# Variants of a minibinder against a CYTH domain-containing protein

The target is a CYTH domain-containing protein from Microbacteriaceae.

Target sequence: MPHHSQIEIERKYDVDAETVVPDLVGIGAIAVAEPAQRTELLAVYFDTPDLRLGAARMALRRREGGADAGWHLKIARAGAEGRTELHWPLTDTDVVPDEVRAEVREIVGDAELAAVARVANTRLTVRLLDAAGHPLAELCDDHVHADDLRAGVTRDWREWEVELLAAAPNSAKKRAALLDAVEQAVLETGARASVSSSKVARALGIDPLG

Starting binder sequence: MFKDSMKSLTDEEKVQVEINDLLEDYEDAASTGRKSKAQLRKDFMFDAKNLKRFYGGAFDEAYEAFRDKFLQILADN

Co-folded model of the target and the binder:
């Protein structure tokens, strides 16, 4: 199946285990918060032994358990908030498909793409709708257990992601204003803006320095 | 253009969505002074390299217009 692409615009927050998800109704055009939906996500992240994809500000994973199960390549954007995400259908194995490897060939050359982290995420998703019922954004409350396969250790954390959905405002300025308004409420809970841009970097105990 | 919004688009249409989104953010950063022109040129080069890598010929067809609009943003701010 051909890959497809989308723009992912999200902000991440580190949260303590006891932090309560805020009521976001009334912020901007948010009129409805749907009941939380629980999803179990299982991801394996792949890179070269010297982390060439991470150095290029990319993340490659095979993820199952959600509606977007498949192979994902996340690619940083320098001039704009968010990332480009390329998607291929889920395969039955953890072998990186040839067509996925071809997309990153310039970066990884002939080096092996190996599993570097396994990430188990219990995700509680609250979809945020406008008054007409269209999806503006979602808050994902992520309870993460990660295996750092390079170091042989585990890491556990809780984070929130606020991600824009299809009905989000159609300009970068308006999108940023919505995210800023939600962030104000999020920070009031005691959540903190995350310094990490990716779960794989956090799983490996490193923060990519840009 | 977010989750599932781009599934039916051609590669050329996807490239145009990406370019338009980037140009809006470059303009906001330039007009507010949040980024220097030197930083914006670095950002443009990084973003263009990735668009070329992942969209190939579809991006090649769009490149001149993208570059010209970017240069106009720098000139206007």
């Amino acid at each position: 199946m051909p890959h497809h692409s989308q723009i992912e615009i999200e902000r991440k927050y580190d949260v303590d285990a006891e932090t309560v998800v805020p009521d976001l109704v009334g912020i901007g055009a948010i009129a409805v918060a749907e009941p939380a939906q629980r999803t179990e996500l299982l991801a394996v992240y792949f890179d070269t032994p010297d982390l060439r994809l991470g150095a290029a500000r990319m993340a490659l994973r095979r993820r199952e358990g959600g509606a977007d199960a498949g192979w994902h390549l996340k690619i940083a954007r320098a001039g704009a908030e968010g990332r480009t995400e390329l998607h291929w259908p889920l395969t039955d194995t953890d072998v990186v498909p040839d067509e996925v490897r071809a997309e990153v060939r310039e970066i990884v050359g002939d080096a092996e793409l190996a599993a570097v982290a396994r990430v188990a995420n219990t995700r509680l998703t609250v979809r945020l709708l406008d008054a007409a019922g269209h999806p503006l954004a979602e808050l994902c409350d992520d309870h993460v257990h990660a295996d750092d396969l390079r170091a042989g250790v585990t890491r556990d954390w809780r984070e929130w992601e606020v991600e824009l959905l299809a009905a989000a405002p159609n300009s970068a300025k308006k999108r940023a204003a919505l995210l800023d308004a939600v962030e104000q409420a999020v920070l009031e809970t005691g959540a903190r803006a995350s310094v990490s841009s990716s779960k794989v970097a956090r799983a490996l105990g490193i923060d990519p320095l840009g | 253009m977010f989750k599932d919004s781009m599934k039916s688009l051609t590669d050329e249409e996807k490239v145009q969505v990406e370019i338009n989104d980037l140009l809006e953010d470059y303009e906001d950063a330039a007009s507010t002074g949040r980024k220097s022109k030197a930083q914006l040129r670095k950002d443009f080069m990084f973003d263009a390299k990735n668009l070329k890598r992942f969209y190939g010929g579809a991006f090649d067809e769009a490149y001149e217009a993208f570059r010209d609009k970017f240069l106009q943003i720098l000139a206007d701010n």

All structures and binding effects described here are predicted by computation, not measured in a laboratory.

## Trial 1. M1S and F54I

With M1S and F54I in the starting binder, computed binding goes up sharply. Binder M1 has no stable partner, whereas the S1 hydroxyl hydrogen-bonds to target E163. In helix 3, I54 keeps the phenylalanine's contacts with target I75 and L86, gives up M58, L73 and E103, and adds T84. A compact, branched side chain may suit this largely nonpolar patch, but the effects of the edits cannot be separated. Both are carried forward in the running best.

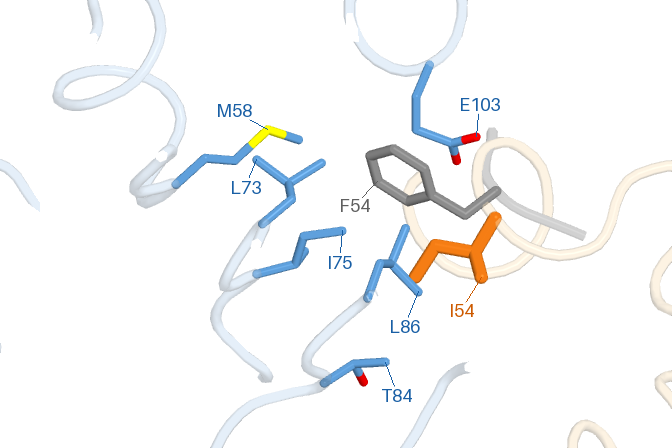
F54I is shown with the old side chain in gray, the new one in orange, and target residues, including I75, T84 and L86, in blue. Dashes in these pictures mark polar contacts in a single prediction; the text counts only contacts that most of the models share.

## Trial 2. F46L and I54V

Combining F46L and I54V in helix 3 brings computed binding down from the running best. Binder F46 lies against target R57, A76 and A78, while leucine reaches only A78. Likewise, V54 keeps target L86 but loses I75 and T84. Both replacements are hydrophobic but smaller, so lost reach at either site could be responsible.

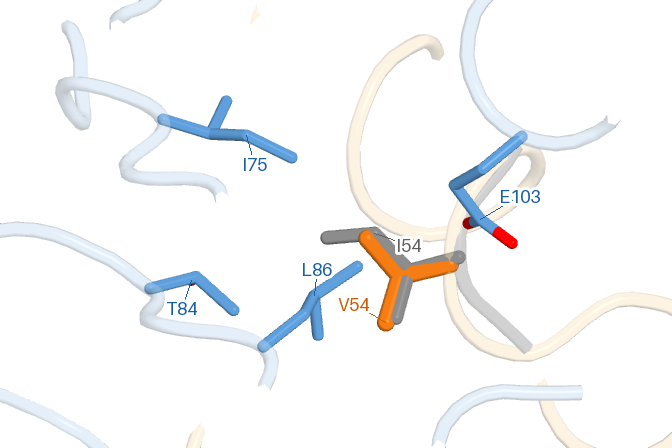
I54V is shown beside target I75, T84, L86 and E103.

## Trial 3. K3L

After K3L, computed binding goes down. Binder K3, in helix 1, only brushes target Q6, D68 and E138. L3 rests against target Q6 and I7 and forms a backbone hydrogen bond to Q6. Since these added contacts bring no net gain, the lysine's positive charge may be useful near the acidic residues.

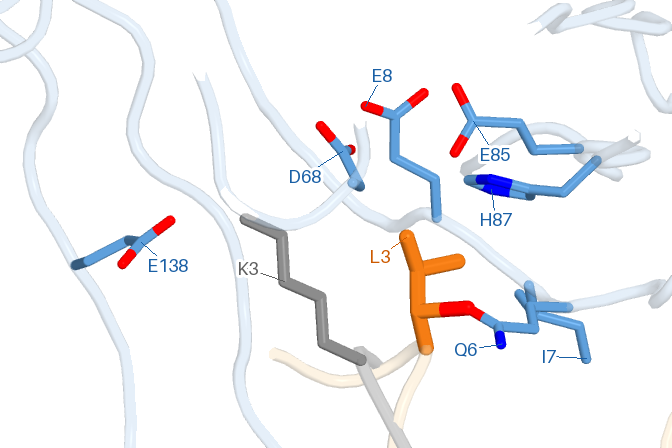
K3L is shown with nearby target residues, including Q6, I7, D68 and E138.

## Trial 4. E24I

The edit E24I lowers computed binding. In helix 2, binder E24 lies against target S171 and A172 and hydrogen-bonds to the backbone of A172 and K173. Isoleucine still touches target A172, but its side chain cannot accept hydrogen bonds, which probably accounts for the decline.

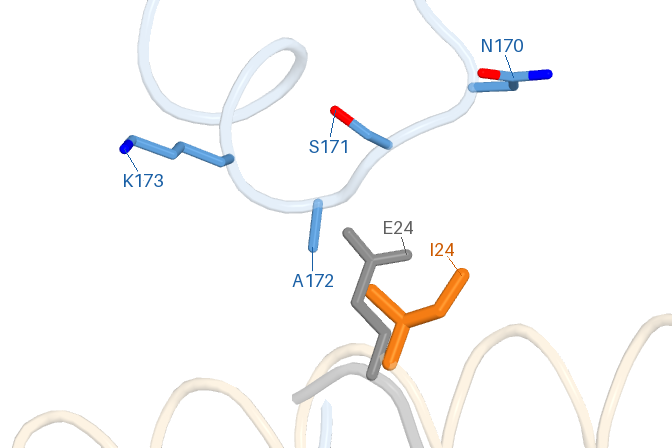
E24I is shown next to target N170, S171, A172 and K173.

## Trial 5. D25S and Y55E

When D25S and Y55E are made together, computed binding goes down. In helix 2, binder D25 contacts target G79 and A80, and serine retains only A80. In helix 3, binder Y55 hydrogen-bonds to target S5, which glutamate merely grazes. The lost bond is a plausible cause, although neither edit is tested alone.

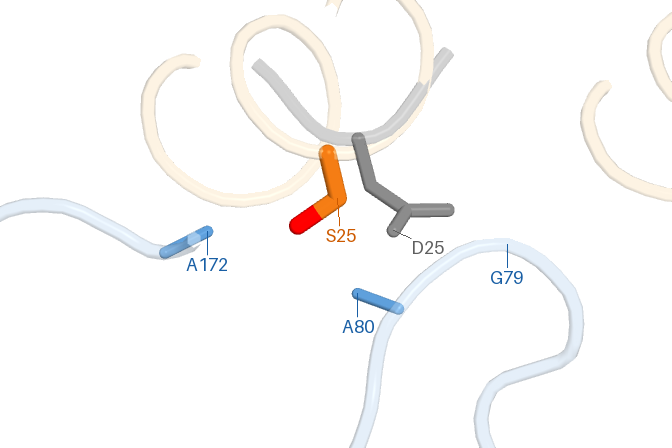
D25S is shown with target G79, A80 and A172.

## Trial 6. Y55S

Y55S sends computed binding down steeply. The hydrogen bond from binder Y55 to target S5 disappears, and S55 finds no lasting contact. Serine also carries a hydroxyl, but it is probably too short to span the distance covered by the tyrosine ring.

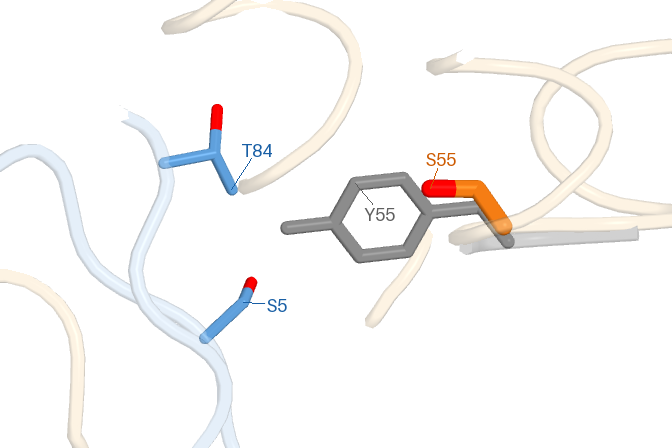
Y55S is shown near target S5 and T84.

## Trial 7. D4E and D47E

With D4E and D47E, computed binding falls far below that of the running best, and the binder shifts on the target. Binder D4, in helix 1, only skims target Q6, while E4 forms a salt bridge with target R127, touches P135 and makes a backbone hydrogen bond with A166. In helix 3, binder D47 hydrogen-bonds to the backbone of target A78 and G79, but E47 just leans on A78. The extra methylene may misplace the carboxylate, though the paired edit and altered pose leave the cause uncertain.

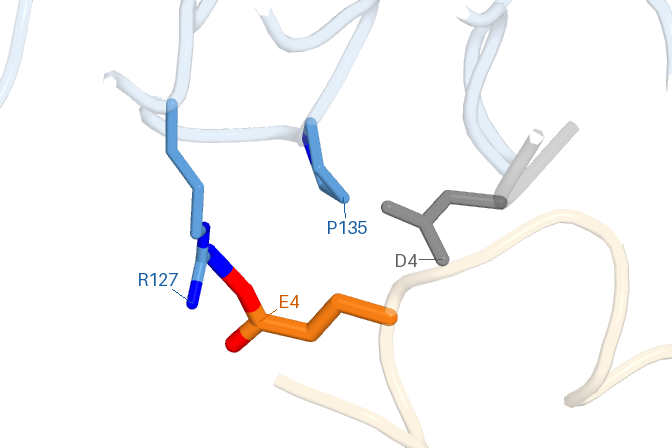
D4E is shown with target R127 and P135, with the old binder overlaid on the new pose.

## Trial 8. K3E

Reversing a charge with K3E takes computed binding down. Binder E3 keeps a faint contact with target Q6 but lacks the lysine's marginal contacts with D68 and E138. A carboxylate is probably unwelcome in this acidic neighborhood, consistent with the charge preference suggested by K3L.

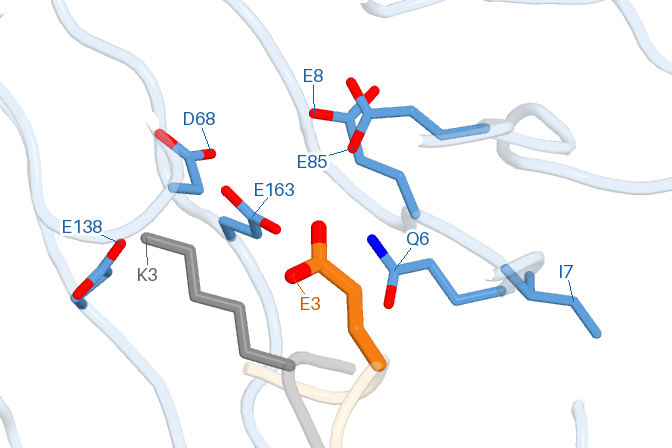
K3E is shown among target residues including Q6, E8, D68, E85, E138 and E163.

## Trial 9. S1F

S1F leaves computed binding about level. The binder's first residue trades its hydrogen bond to target E163 for packing against S5, Q6 and I7 and a backbone hydrogen bond with I7. Meanwhile, binder M6 loses its contacts with target Q6 and I7. Gains and losses around the N-terminus appear to cancel, and the running best keeps S1.

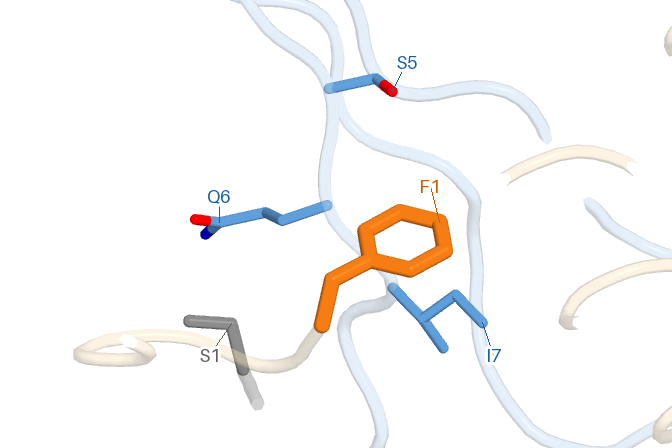
S1F is shown against target S5, Q6 and I7, with the old binder overlaid on the new pose.

## Trial 10. D47I

D47I produces a large drop in computed binding. Binder I47 still contacts target A78, but the aspartate's hydrogen bonds to the A78 and G79 backbone are gone and the pose shifts. The same changes accompany D47E in trial 7, suggesting that a short carboxylate here anchors the binder to this target loop.

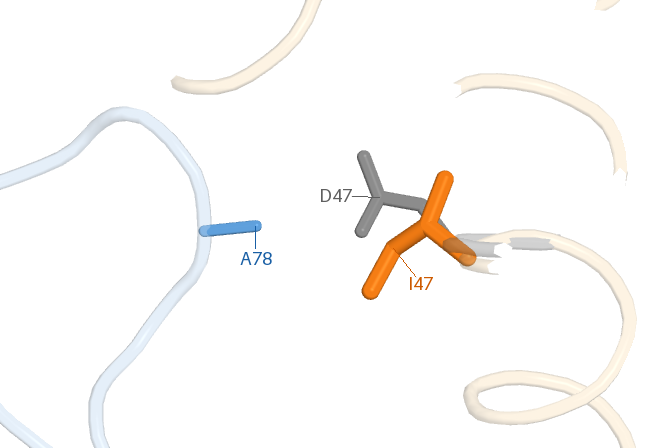
D47I is shown beside target A78, with the old binder superimposed on the new pose.

## Trial 11. F2V and K35W

Pairing F2V with K35W drives computed binding sharply down. Binder F2, in helix 1, nestles against target I7, I9, L164, L165, A168 and R175, whereas the small valine makes only glancing contact with I7, L165 and A166. In a binder loop, K35 hydrogen-bonds to the backbone of target A78, while tryptophan has no persistent partner. Either the lost hydrophobic packing or the lost bond could contribute.

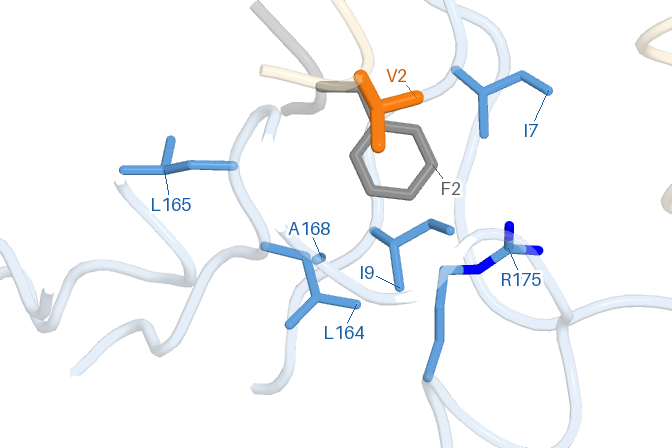
F2V is shown with target I7, I9, L164, L165, A168 and R175.

## Trial 12. M6T

With M6T, computed binding goes down. Binder M6 extends from helix 1 to lie along target Q6 and I7, while threonine only brushes H4, S5 and Q6. The long, flexible methionine probably covers this strand better than a short, polar side chain can.

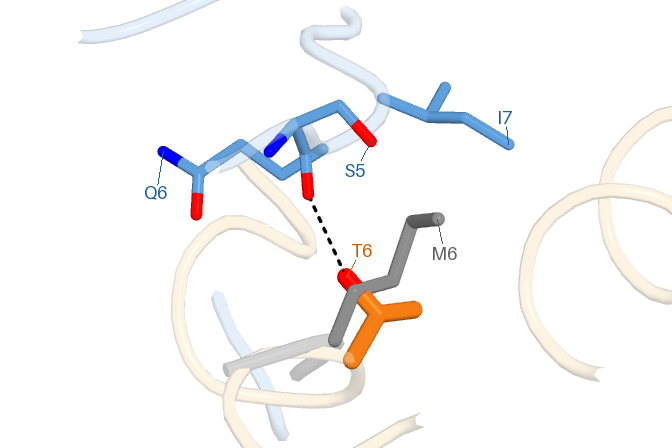
M6T is shown alongside target S5, Q6 and I7.

## Trial 13. K49R

After K49R, computed binding is essentially unchanged. Binder K49, in helix 3, scarcely reaches target E106, and arginine makes no consistent contact. Exchanging positive side chains at this peripheral site seems to matter little, and the running best retains lysine.

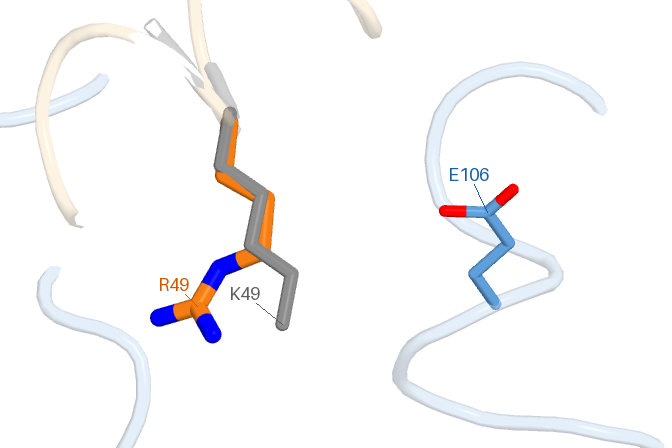
K49R is shown with target E106.

## Trial 14. F46N

F46N brings computed binding down by a wide margin. Binder N46 keeps the contact with target A78 but loses those that the ring makes with R57 and A76. Binder R53 also separates from target I107. Leucine loses the same ring contacts in trial 2, so the site appears to favor a broad aromatic surface, and asparagine's polarity may add to the cost.

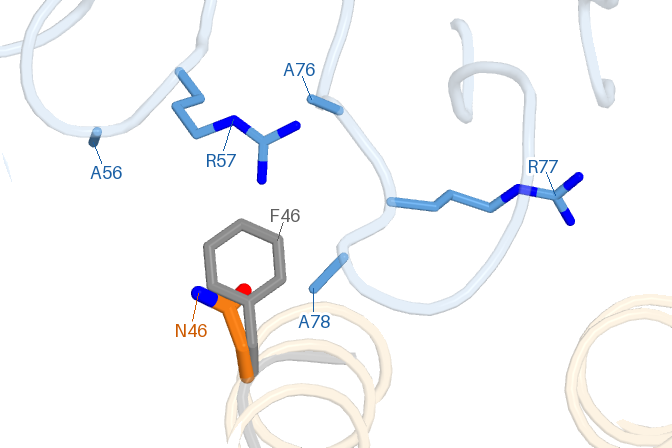
F46N is shown near target A56, R57, A76, R77 and A78.

## Trial 15. K3Q

The edit K3Q moves computed binding down. Binder Q3 sits more firmly against target Q6 than lysine does, but it is uncharged and lacks the faint contacts with D68 and E138. Leucine, glutamate and glutamine all fall short here, which points to positive charge as the useful property.

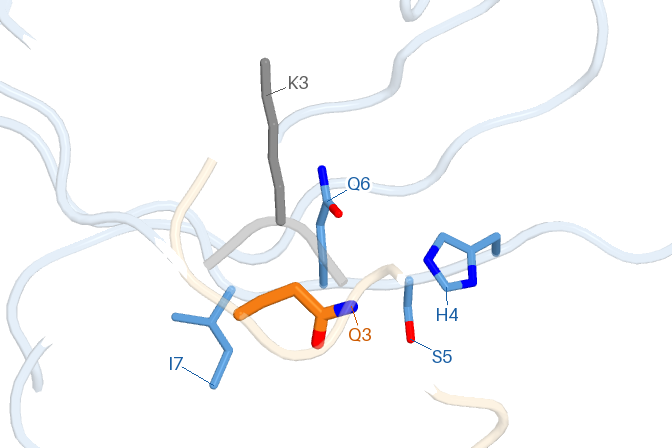
K3Q is shown with target H4, S5, Q6 and I7, with the old binder overlaid on the new pose.

## Trial 16. F2H and Y55S

Together, F2H and Y55S push computed binding far down. Binder H2 only grazes target Q6 and L165, giving up the phenylalanine's extensive packing around I7, I9 and L164. Binder S55 again lacks the hydrogen bond to target S5. Histidine may be too polar for its site, but Y55S alone already causes a large drop, so the share due to F2H is unknown.

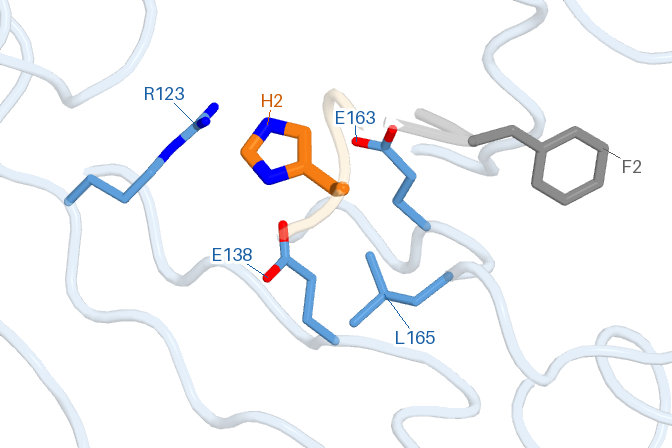
F2H is shown with target R123, E138, E163 and L165, with the old binder superimposed on the new pose.

## Trial 17. D25G

With D25G, computed binding goes up. Binder D25 sits against target G79 and A80, whereas glycine makes only light contact with G79. Elsewhere, binder K3 gains a contact with target E8. The local contacts do not explain the gain, although removing a carboxylate from beside the target loop may ease crowding or the cost of shedding water. The edit joins the running best.

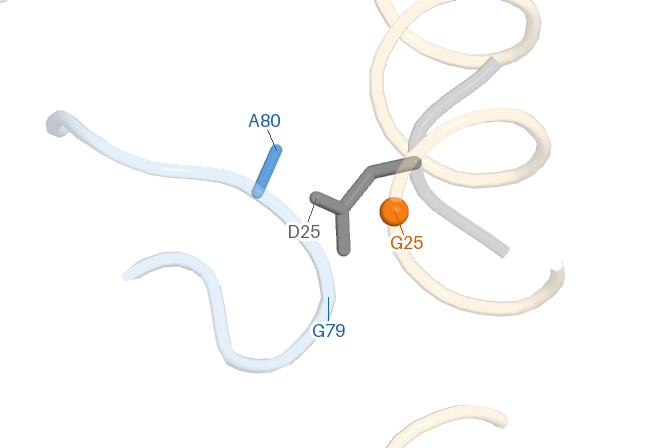
D25G is shown beside target G79 and A80.

## Final design

The best design overall carries M1S, D25G and F54I. Its computed binding is far above that of the start, and its interface is predicted with confidence.

Final binder sequence: SFKDSMKSLTDEEKVQVEINDLLEGYEDAASTGRKSKAQLRKDFMFDAKNLKRIYGGAFDEAYEAFRDKFLQILADN

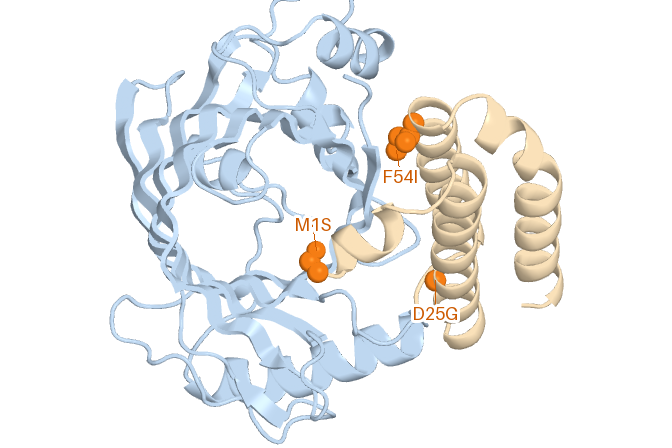
The final complex is shown with the target in pale blue, the binder in pale orange, and the side chains that differ from the start as orange spheres.

## What the predictions favor

The predictions favor nonpolar side chains sized to their sites. Binder F2 covers the target surface around I7, I9, L164 and L165, and binder M6 lies along target Q6 and I7. In helix 3, aromatic F46 spans target R57, A76 and A78, while branched I54 meets target I75, T84 and L86, although its benefit is seen only together with M1S.

The favored polar contacts often involve the target's backbone. Binder D47 bonds to target A78 and G79, binder K35 to target A78, and binder E24 to target A172 and K173. Binder Y55 supplies the reach for a hydrogen bond to target S5. Position 3 favors a positive charge, and in the final model K3 forms salt bridges with target E8, E85 and E163. Binder E18 and D21 pair with target R77, and binder R53 with target E106, but no trial tests these positions.

Binder positions 1 and 49 tolerate phenylalanine and arginine, respectively, and position 25 favors glycine over aspartate. The predictions argue against shrinking the final design's aromatic and hydrophobic contact residues, removing the positive charge at position 3, or replacing the carboxylates at positions 24 and 47 with nonpolar groups.